Side-chain swaps in an antibody Fv against a putative methyltransferase

The target was a putative uroporphyrin-III c-methyltransferase from Gammaproteobacteria, or possibly one domain of it.

Target sequence: MIVCKRVYEDKDGYNEGYRVLVDKLWPRGVKKADFHYDEWNKAVAPSTELRKWFHETEDFAEFTQRYNKELEASPENWQSLLAIAKEKSLVLLYSGKDEQHNNAVVLKNFLEHRLSEIK

Starting Fv, numbered sequentially along each chain: VH: EVQLVQSGGDLVQPGGSLRLSCAVSGFKISNYEMTWVRQAPGRGLEWVSLIDSEGLTYYADSVKGRFTISRDNSKNTLYLQMNSLRVEDTAVYYCARGYDDIFGSGGLAYWGQGTLVTVSS VL: DIQMTQSPSALSASVGDRVTITCQASQDIINGLNWYQQKPGKAPKLLIYDIDVLETGVPSRFSGGGSGTDFTFTISSLQPEDIATYYCHQTEDYTTTFGQGTKVELK

Predicted structure:
């Protein structure tokens, strides 16, 4: 099972599963000592250019298309996450305020599609 | 095109009040952290206040209790209400678009032209 | 609050020189560190954000770096148009702070 969780809504961090921060940047105002996570995977995050583009346009449908292409081009960035998701719950941590339109949601859907293709 | 157009600067006496405005076009201020930064004559930059995209407000210690940051999303306008003004509040005040709460990145990429506030008896 | 100590406060350099400005933070900064250029009578201009990312349209002679509490800003080959005051700025916390500035002058 793959779930997305906003860092600021998960202060105690006691969710079962493998907890991975999938943002390029560390969440503002969060101390590493106060935050429970297993991995910070910057490489799987959207590129700086794509983040800047989305910041300016706010076009989530096109962001989704472009981020999927970035993921497809670099399987080495997410293959370990797919392997973990086969064995246990994967928690994709993110910082953005929009809980429906963010990079973690796109990555979750991408990994779920890859999981379904294995079956 | 992004523009931040400032107004409201004036000469006021100590103890007086003034409201600065920052009218924004080219983006919705409700989607961004908006910031006030000031610069006293011949001095460096000093952060004054910010309002984040969720409406939470933060202030420098030097202005807490005297200044209030606010916004009107329908007018796409940022405000700074300054009360109990002191001579040391004399500065050019800038509004700026701040940190991007969507991805948690960025500096102050867009600035207003600045407006002078002079506090003098 | 995170205090920023910027050095030097002023420097003189010739066209073509490598210029380095440093900022030291009172607490660790993971990514919220930015650099600005300001010319007299103008608003500051963002050059570098998130420690080492060049803002769009900023020449490649400008660079940023560092980690922890120690950060650097470098002009690889000073040009006449680079004469300005430079500021570091931490946005790691919501109570953000600027360094005191470095005035860069021609020799």
């Amino acid at each position: 099972m793959i779930v997305c969780k906003r860092v600021y809504e998960d202060k105690d961090g006691y969710n079962e599963g493998y907890r991975v921060l999938v943002d390029k940047l560390w969440p503002r105002g969060v101390k590493k000592a106060d935050f429970h996570y297993d991995e910070w995977n910057k490489a799987v995050a959207p590129s700086t250019e794509l983040r800047k583009w989305f910041h300016e346009t706010e076009d989530f449908a096109e962001f989704t298309q472009r981020y999927n292409k970035e993921l497809e081009a670099s399987p080495e960035n997410w293959q370990s996450l797919l392997a973990i998701a086969k064995e246990k719950s994967l928690v994709l941590l993110y910082s953005g305020k929009d809980e429906q339109h963010n990079n973690a949601v796109v990555l979750k859907n991408f990994l779920e599609h890859r999981l379904s293709e294995i079956k | 095109e992004v523009q931040l157009v400032q107004s409201g600067g004036d000469l006021v006496q100590p103890g007086g009040s003034l409201r600065l405005s920052c009218a924004v076009s080219g983006f919705k201020i409700s989607n961004y952290e908006m910031t006030w930064v000031r610069q006293a004559p011949g001095r460096g930059l000093e952060w004054v206040s910010l309002i984040d995209s969720e409406g939470l407000t933060y202030y420098a210690d030097s202005v807490k209790g005297r200044f209030t940051i606010s916004r009107d999303n329908s007018k796409n306008t940022l405000y700074l209400q300054m009360n109990s003004l002191r001579v040391e509040d004399t500065a050019v005040y800038y509004c700026a678009r701040g940190y991007d709460d969507i991805f948690g990145s960025g500096g102050l990429a867009y600035w207003g032209q600045g407006t002078l506030v002079t506090v003098s008896s | 609050d995170i205090q920023m100590t910027q050095s030097p406060s002023a420097l003189s350099a010739s066209v073509g020189d490598r210029v380095t400005i440093t900022c030291q933070a009172s607490q660790d900064i993971i990514n919220g560190l930015n650099w600005y250029q300001q010319k007299p009578g103008k608003a500051p201009k963002l050059l570098i954000y998130d420690i080492d990312v060049l803002e769009t349209g900023v020449p490649s002679r400008f660079s940023g770096g560092g980690s922890g509490t120690d950060f650097t800003f470098t002009i690889s080959s000073l040009q006449p148009e680079d004469i300005a005051t430079y500021y570091c700025h931490q946005t790691e916390d919501y109570t953000t702070t600027f360094g005191q500035g470095t005035k860069v002058e021609l020799k």

All structures and outcomes described here were computed, and none was measured in an experiment.

The first candidate concerned serine in place of light Asp50. It made essentially no predicted difference to binding. The aspartate had rested against target Leu25, which the smaller serine only grazed, suggesting that this contact contributed little. The starting design remained the baseline.

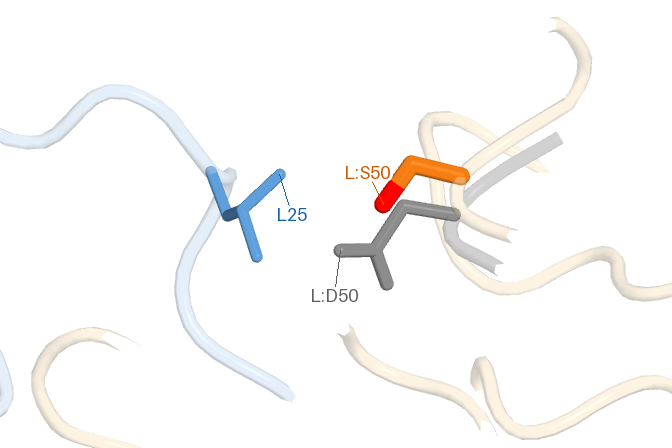
Serine in place of light Asp50 near target Leu25, with the old side chain gray, the new one orange and target residues blue. Here and below, any dashes link polar atoms that lie close in one sampled model; the description keeps to bonds found in a majority of the models.

Swapping in leucine for heavy Gly106 gave a binder predicted to be stronger. Glycine had made no lasting contact, whereas leucine lay against target Arg28. Arginine offers a hydrocarbon stem as well as a charge, and covering it probably outweighed the lost packing of heavy Asp100 on target His55. This candidate became the baseline.

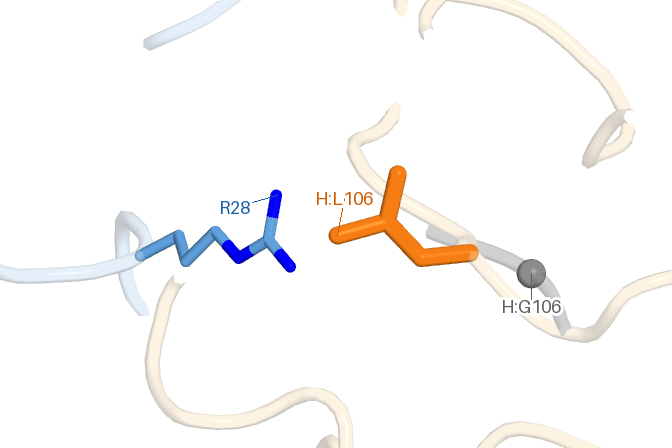
Leucine in place of heavy Gly106 beside target Arg28, with the old binder overlaid on the new pose.

In the computational screen, phenylalanine in place of heavy Tyr32 was predicted to weaken binding. The tyrosine had hydrogen-bonded to target Glu58, while phenylalanine merely brushed target His55. Since the two side chains differ only by a hydroxyl, the missing bond was the likely cause. Tyrosine was retained.

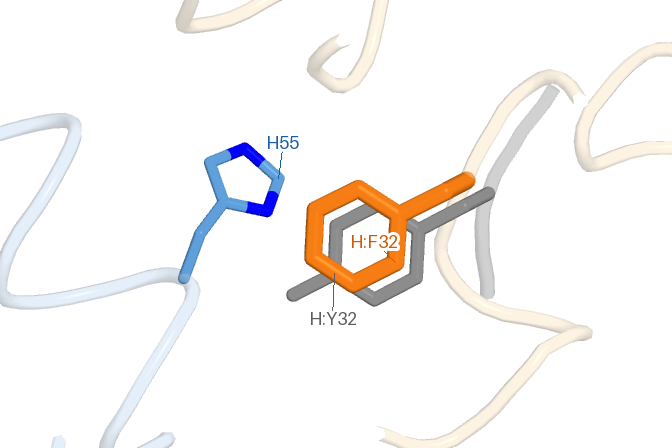
Phenylalanine in place of heavy Tyr32 near target His55, with the old binder overlaid on the new pose.

With alanine in place of heavy Ser105 and leucine in place of light Ile30, modelled binding was far weaker than the baseline's. Serine had hydrogen-bonded to target Arg51; alanine, lacking a hydroxyl, only skimmed target Leu25. Isoleucine had packed against target Trp26 and Trp40, but the differently branched leucine reached only Trp26. Either loss could have mattered, and neither swap was kept.

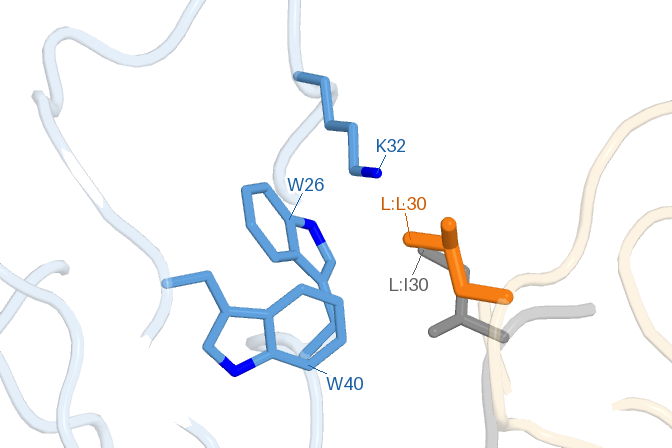
Leucine in place of light Ile30, with target Trp26, Lys32 and Trp40.

In silico, phenylalanine in place of light Tyr94 left affinity on par with the baseline. Both rings lay against target Arg28, so the hydroxyl appeared dispensable here. A new contact between heavy Ile102 and target Asn102 brought no evident benefit, and the baseline stood.

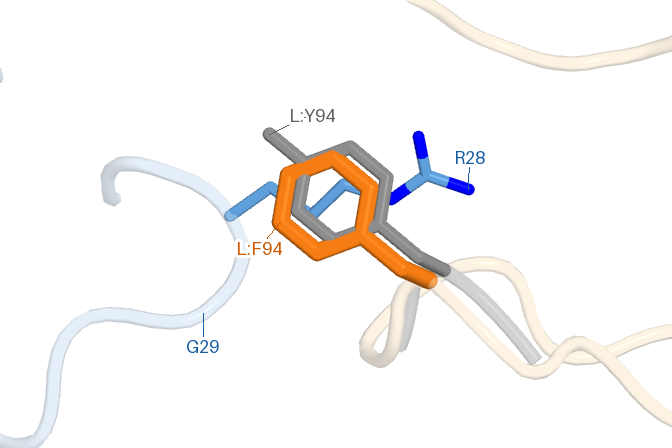
Phenylalanine in place of light Tyr94, with target Arg28 and Gly29.

The next candidate combined threonine in place of light Tyr49 with serine in place of light Asp50. The pair hurt predicted binding. Tyr49, a framework residue, had both packed against and hydrogen-bonded to target His55, whereas the short threonine made no stable contact. Serine gave up most of the contact with target Leu25 and a salt bridge to target Arg51. Its earlier neutrality cast suspicion on the loss of tyrosine, although that earlier baseline had lacked the salt bridge. Both swaps were discarded.

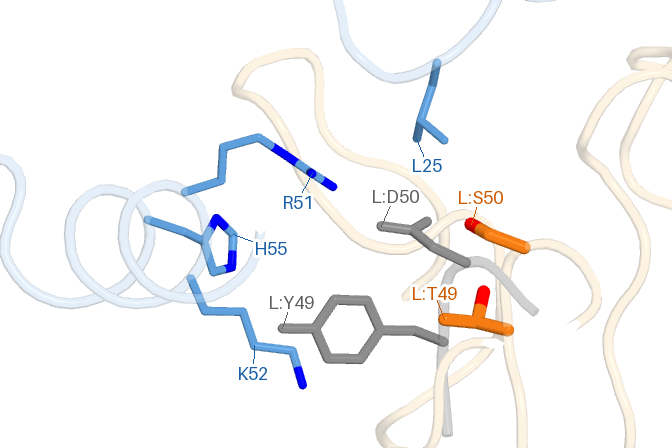
Threonine in place of light Tyr49 and serine in place of light Asp50, with target Leu25, Arg51, Lys52 and His55.

Swapping in methionine for heavy Ile102 and histidine for light Gly32 produced a stronger binder in the model. Isoleucine had packed only on target Phe54; the longer, flexible methionine also reached target Phe60, Phe63 and Asn102, a largely aromatic pocket well suited to its sulfur-containing chain. Where glycine had made no consistent contact, histidine rested on target Leu25 and hydrogen-bonded to the backbone of Trp26. Light Asn31 and Glu92 gained hydrogen bonds to the target backbone, while light Asp93 lost one to target Arg28. Both swaps entered the baseline, their separate contributions unresolved.

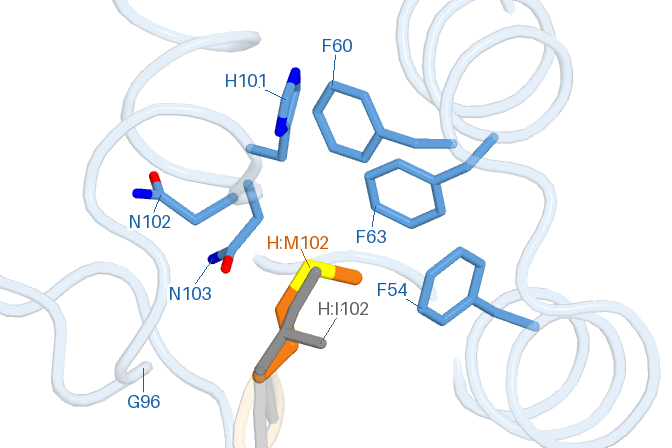
Methionine in place of heavy Ile102, with target residues including Phe54, Phe60, Phe63 and Asn102.

In the screen, glutamate in place of heavy Asp100 together with histidine in place of light Tyr49 was predicted to weaken binding greatly. Neither acid at heavy position 100 held a persistent contact. The histidine packed on target Lys52, abandoning the tyrosine's packing and hydrogen bond with target His55. That loss was the more visible explanation, although an effect of glutamate on the loop could not be excluded. The baseline was unchanged.

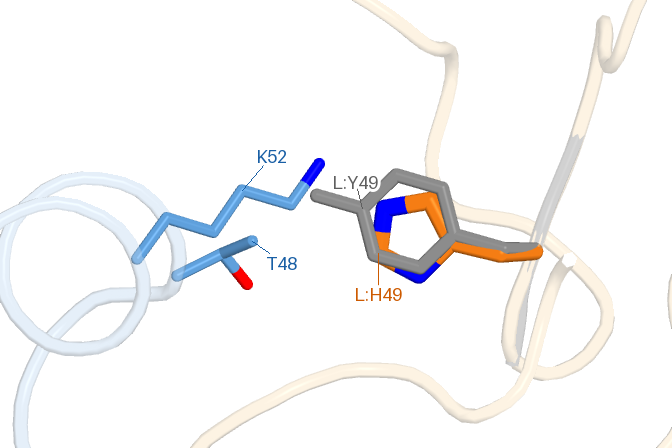
Histidine in place of light Tyr49, with target Thr48 and Lys52 and the old binder overlaid on the new pose.

With tyrosines in place of light Ile30 and light Glu92, the target was predicted to be bound better than by the baseline. Light Tyr30 gave up isoleucine's contact with target Trp40, but kept Trp26 and Lys32 and hydrogen-bonded to the Lys32 backbone. Glutamate had bonded only to target Gly29. Light Tyr92 preserved the backbone-to-backbone bond there, lay along target Arg28, Gly29 and Val30, and bonded to the backbone of Val30 and Lys31. Heavy Asp101 also gained packing on target Phe54. Rings bearing hydroxyls plausibly suited this loop's exposed backbone, and both were carried forward.

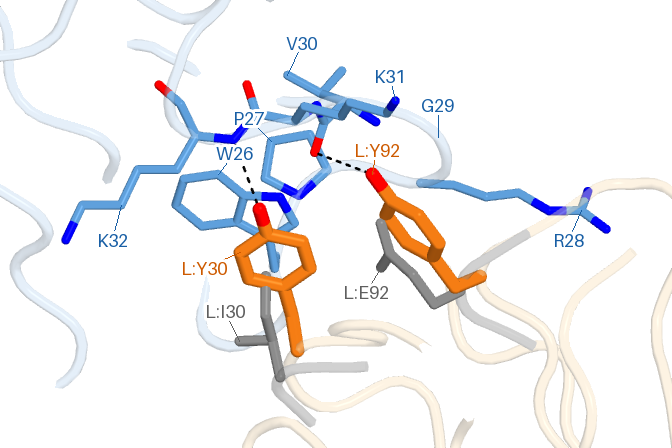
Tyrosines in place of light Ile30 and Glu92, along the target stretch from Trp26 to Lys32.

In silico, affinity fell far below the baseline with threonine in place of heavy Asp100 and phenylalanine in place of light Val53. In this baseline the aspartate formed a salt bridge and a backbone hydrogen bond with target Lys97. Uncharged threonine instead contacted target Phe54 and His55, and heavy Asp101 lost its hold on both. Phenylalanine kept valine's contact with target Thr48 but not Lys52. The lost charge pair and rearranged heavy-chain contacts may have contributed, and neither swap was adopted.

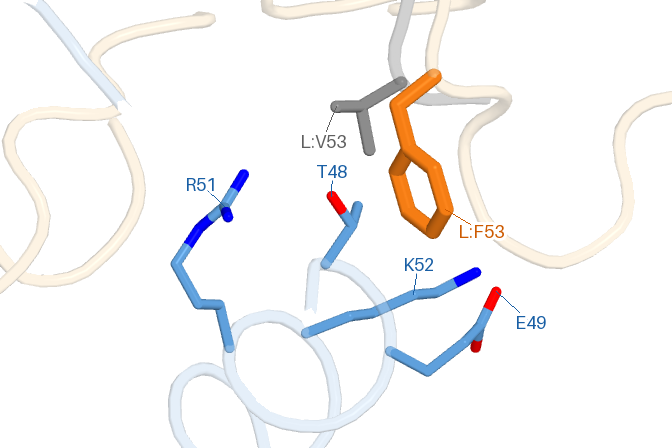
Phenylalanine in place of light Val53, with target Thr48, Glu49, Arg51 and Lys52.

Another candidate carried proline in place of light Asp50 and tyrosine in place of light Asp93. It hurt predicted binding severely. The local contacts did not explain this: proline still packed on target Leu25, and tyrosine, like aspartate, scarcely reached target Arg28. Farther away, heavy Asp100 lost its salt bridge to target Lys97, and heavy Asp101 lost target Phe54 and His55. Proline's rigidity or the removal of two negative charges might have shifted the fit. Both aspartates stayed.

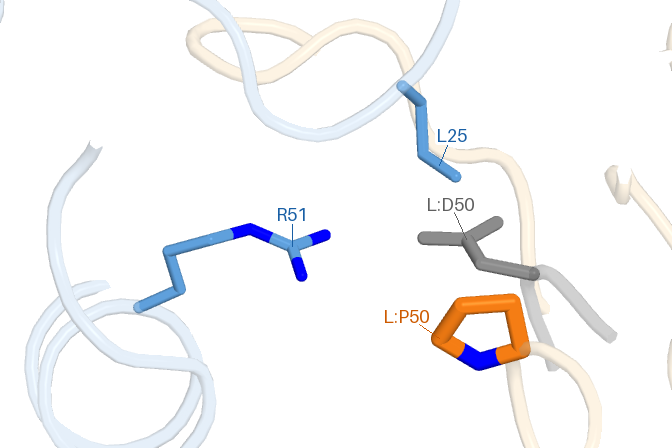
Proline in place of light Asp50, with target Leu25 and Arg51.

Swapping isoleucine back in for light Tyr30, along with tyrosine for light Asn31, left a far weaker predicted binder. Isoleucine regained target Trp40 but forfeited the bond to the Lys32 backbone. Asparagine had hydrogen-bonded to the backbone of target Lys24 and Trp26; the bulkier tyrosine kept the packing on Leu25 but traded those bonds for contacts with target Trp40 and Lys42. Light Tyr49 also lost its bond to target His55. The new contacts apparently could not replace these hydrogen bonds, and the baseline was retained.

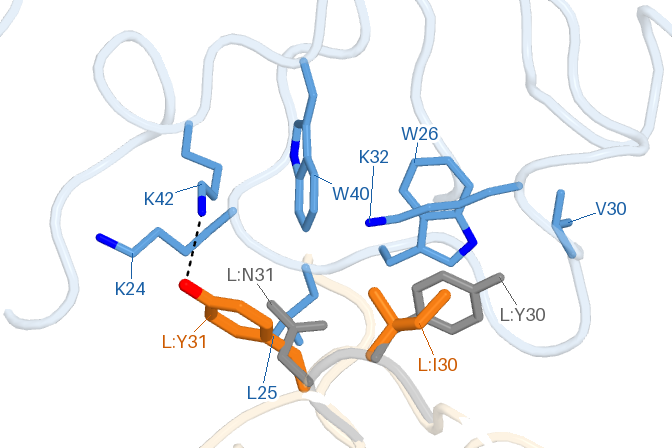
Isoleucine in place of light Tyr30 and tyrosine in place of light Asn31, with target residues including Lys24, Trp26, Lys32, Trp40 and Lys42.

In the screen, tyrosine in place of light His32 was predicted to weaken binding sharply. Histidine had packed on target Leu25, Trp26 and Arg28 and bonded to the Trp26 backbone. Tyrosine exchanged Leu25 for Pro27 and added a bond to the Arg28 backbone, but its neighbours suffered: light Tyr30 lost packing on target Lys32, light Asn31 its bond to target Lys24, and light Tyr92 packing on target Val30. The larger ring probably crowded a closely fitted site, so histidine remained.

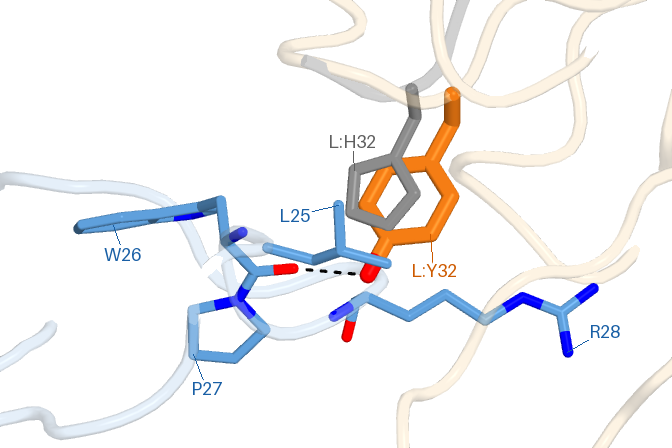
Tyrosine in place of light His32, with target Leu25, Trp26, Pro27 and Arg28.

With aspartate in place of heavy Gly104 and leucine in place of light Tyr49, modelled binding was poorer than the baseline's. Glycine had only grazed target Leu25, whereas aspartate hydrogen-bonded to target Tyr8 and the Arg28 backbone and packed on Arg28 and Ser95. Leucine, however, lost nearly all of tyrosine's contact with target His55. Heavy Asp100 also lost its salt bridge to target Lys97 and lay near the like-charged target Glu58, while heavy Asp101 lost target Phe54 and His55. These losses seemingly outweighed the gains, and neither swap was kept.

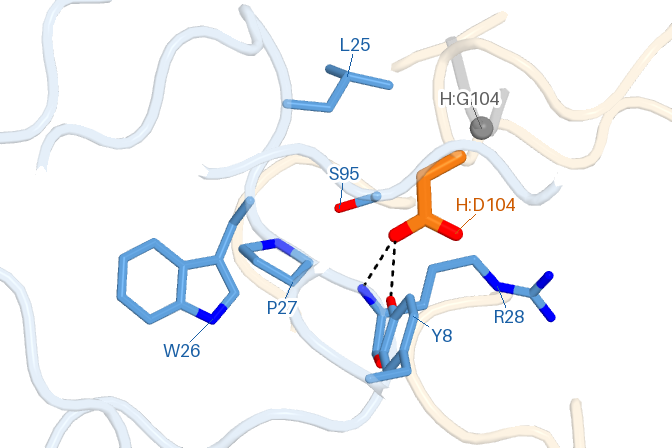
Aspartate in place of heavy Gly104, with target residues including Tyr8, Leu25, Arg28 and Ser95.

In silico, proline in place of heavy Tyr32 lowered affinity relative to the baseline. Proline made no lasting contact and, like phenylalanine before it, could not hydrogen-bond to target Glu58. This reinforced the inference that the hydroxyl mattered, and tyrosine stayed.

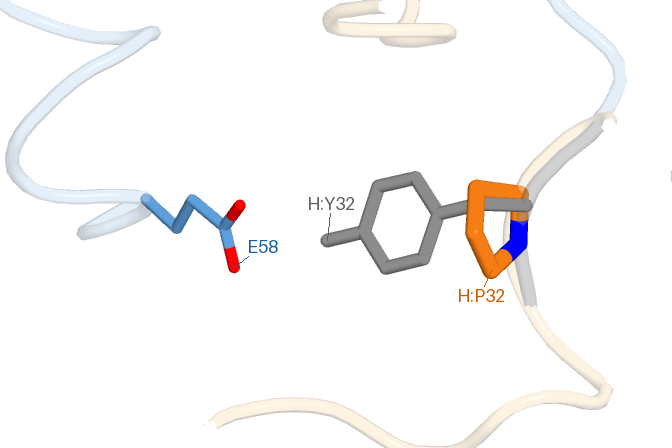
Proline in place of heavy Tyr32, with target Glu58.

The best design therefore carried heavy Met102 and Leu106 with light Tyr30, His32 and Tyr92. It was predicted to bind far better than the starting Fv, with a confidently modelled interface.

Final sequence: VH: EVQLVQSGGDLVQPGGSLRLSCAVSGFKISNYEMTWVRQAPGRGLEWVSLIDSEGLTYYADSVKGRFTISRDNSKNTLYLQMNSLRVEDTAVYYCARGYDDMFGSLGLAYWGQGTLVTVSS VL: DIQMTQSPSALSASVGDRVTITCQASQDIYNHLNWYQQKPGKAPKLLIYDIDVLETGVPSRFSGGGSGTDFTFTISSLQPEDIATYYCHQTYDYTTTFGQGTKVELK

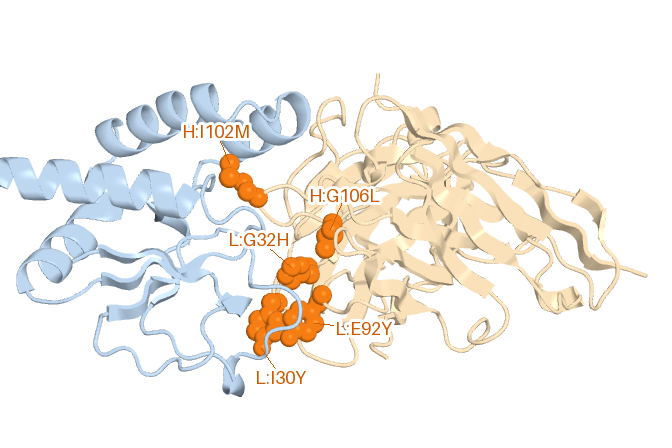
The final complex, with the target pale blue, the binder pale orange and side chains that differ from the start as orange spheres.

Overall, the predictions favored a binder that held two regions of the target. Along the loop from Lys24 to Lys32, they favored side chains that both packed and bonded to backbone: tyrosine at light 30 and 92, asparagine at light 31 and histidine at light 32. Target Arg28 was best surrounded, by leucine at heavy 106, an aromatic ring at light 94 and a salt bridge from heavy Glu33. In the second region, around target Phe54 and Phe63, the preferred design used flexible, nonpolar methionine at heavy 102 beside heavy Phe103. Nearby polar anchors were heavy Tyr32 for target Glu58, light Tyr49 for target His55 and heavy Asp100 for target Lys97.

The predictions argued against removing the hydroxyl of heavy Tyr32 or enlarging light His32 to tyrosine. Every candidate that replaced light Tyr49 or heavy Asp100 also fared worse, though always alongside a second swap. Added contacts were generally not favored when they came at the expense of established hydrogen bonds.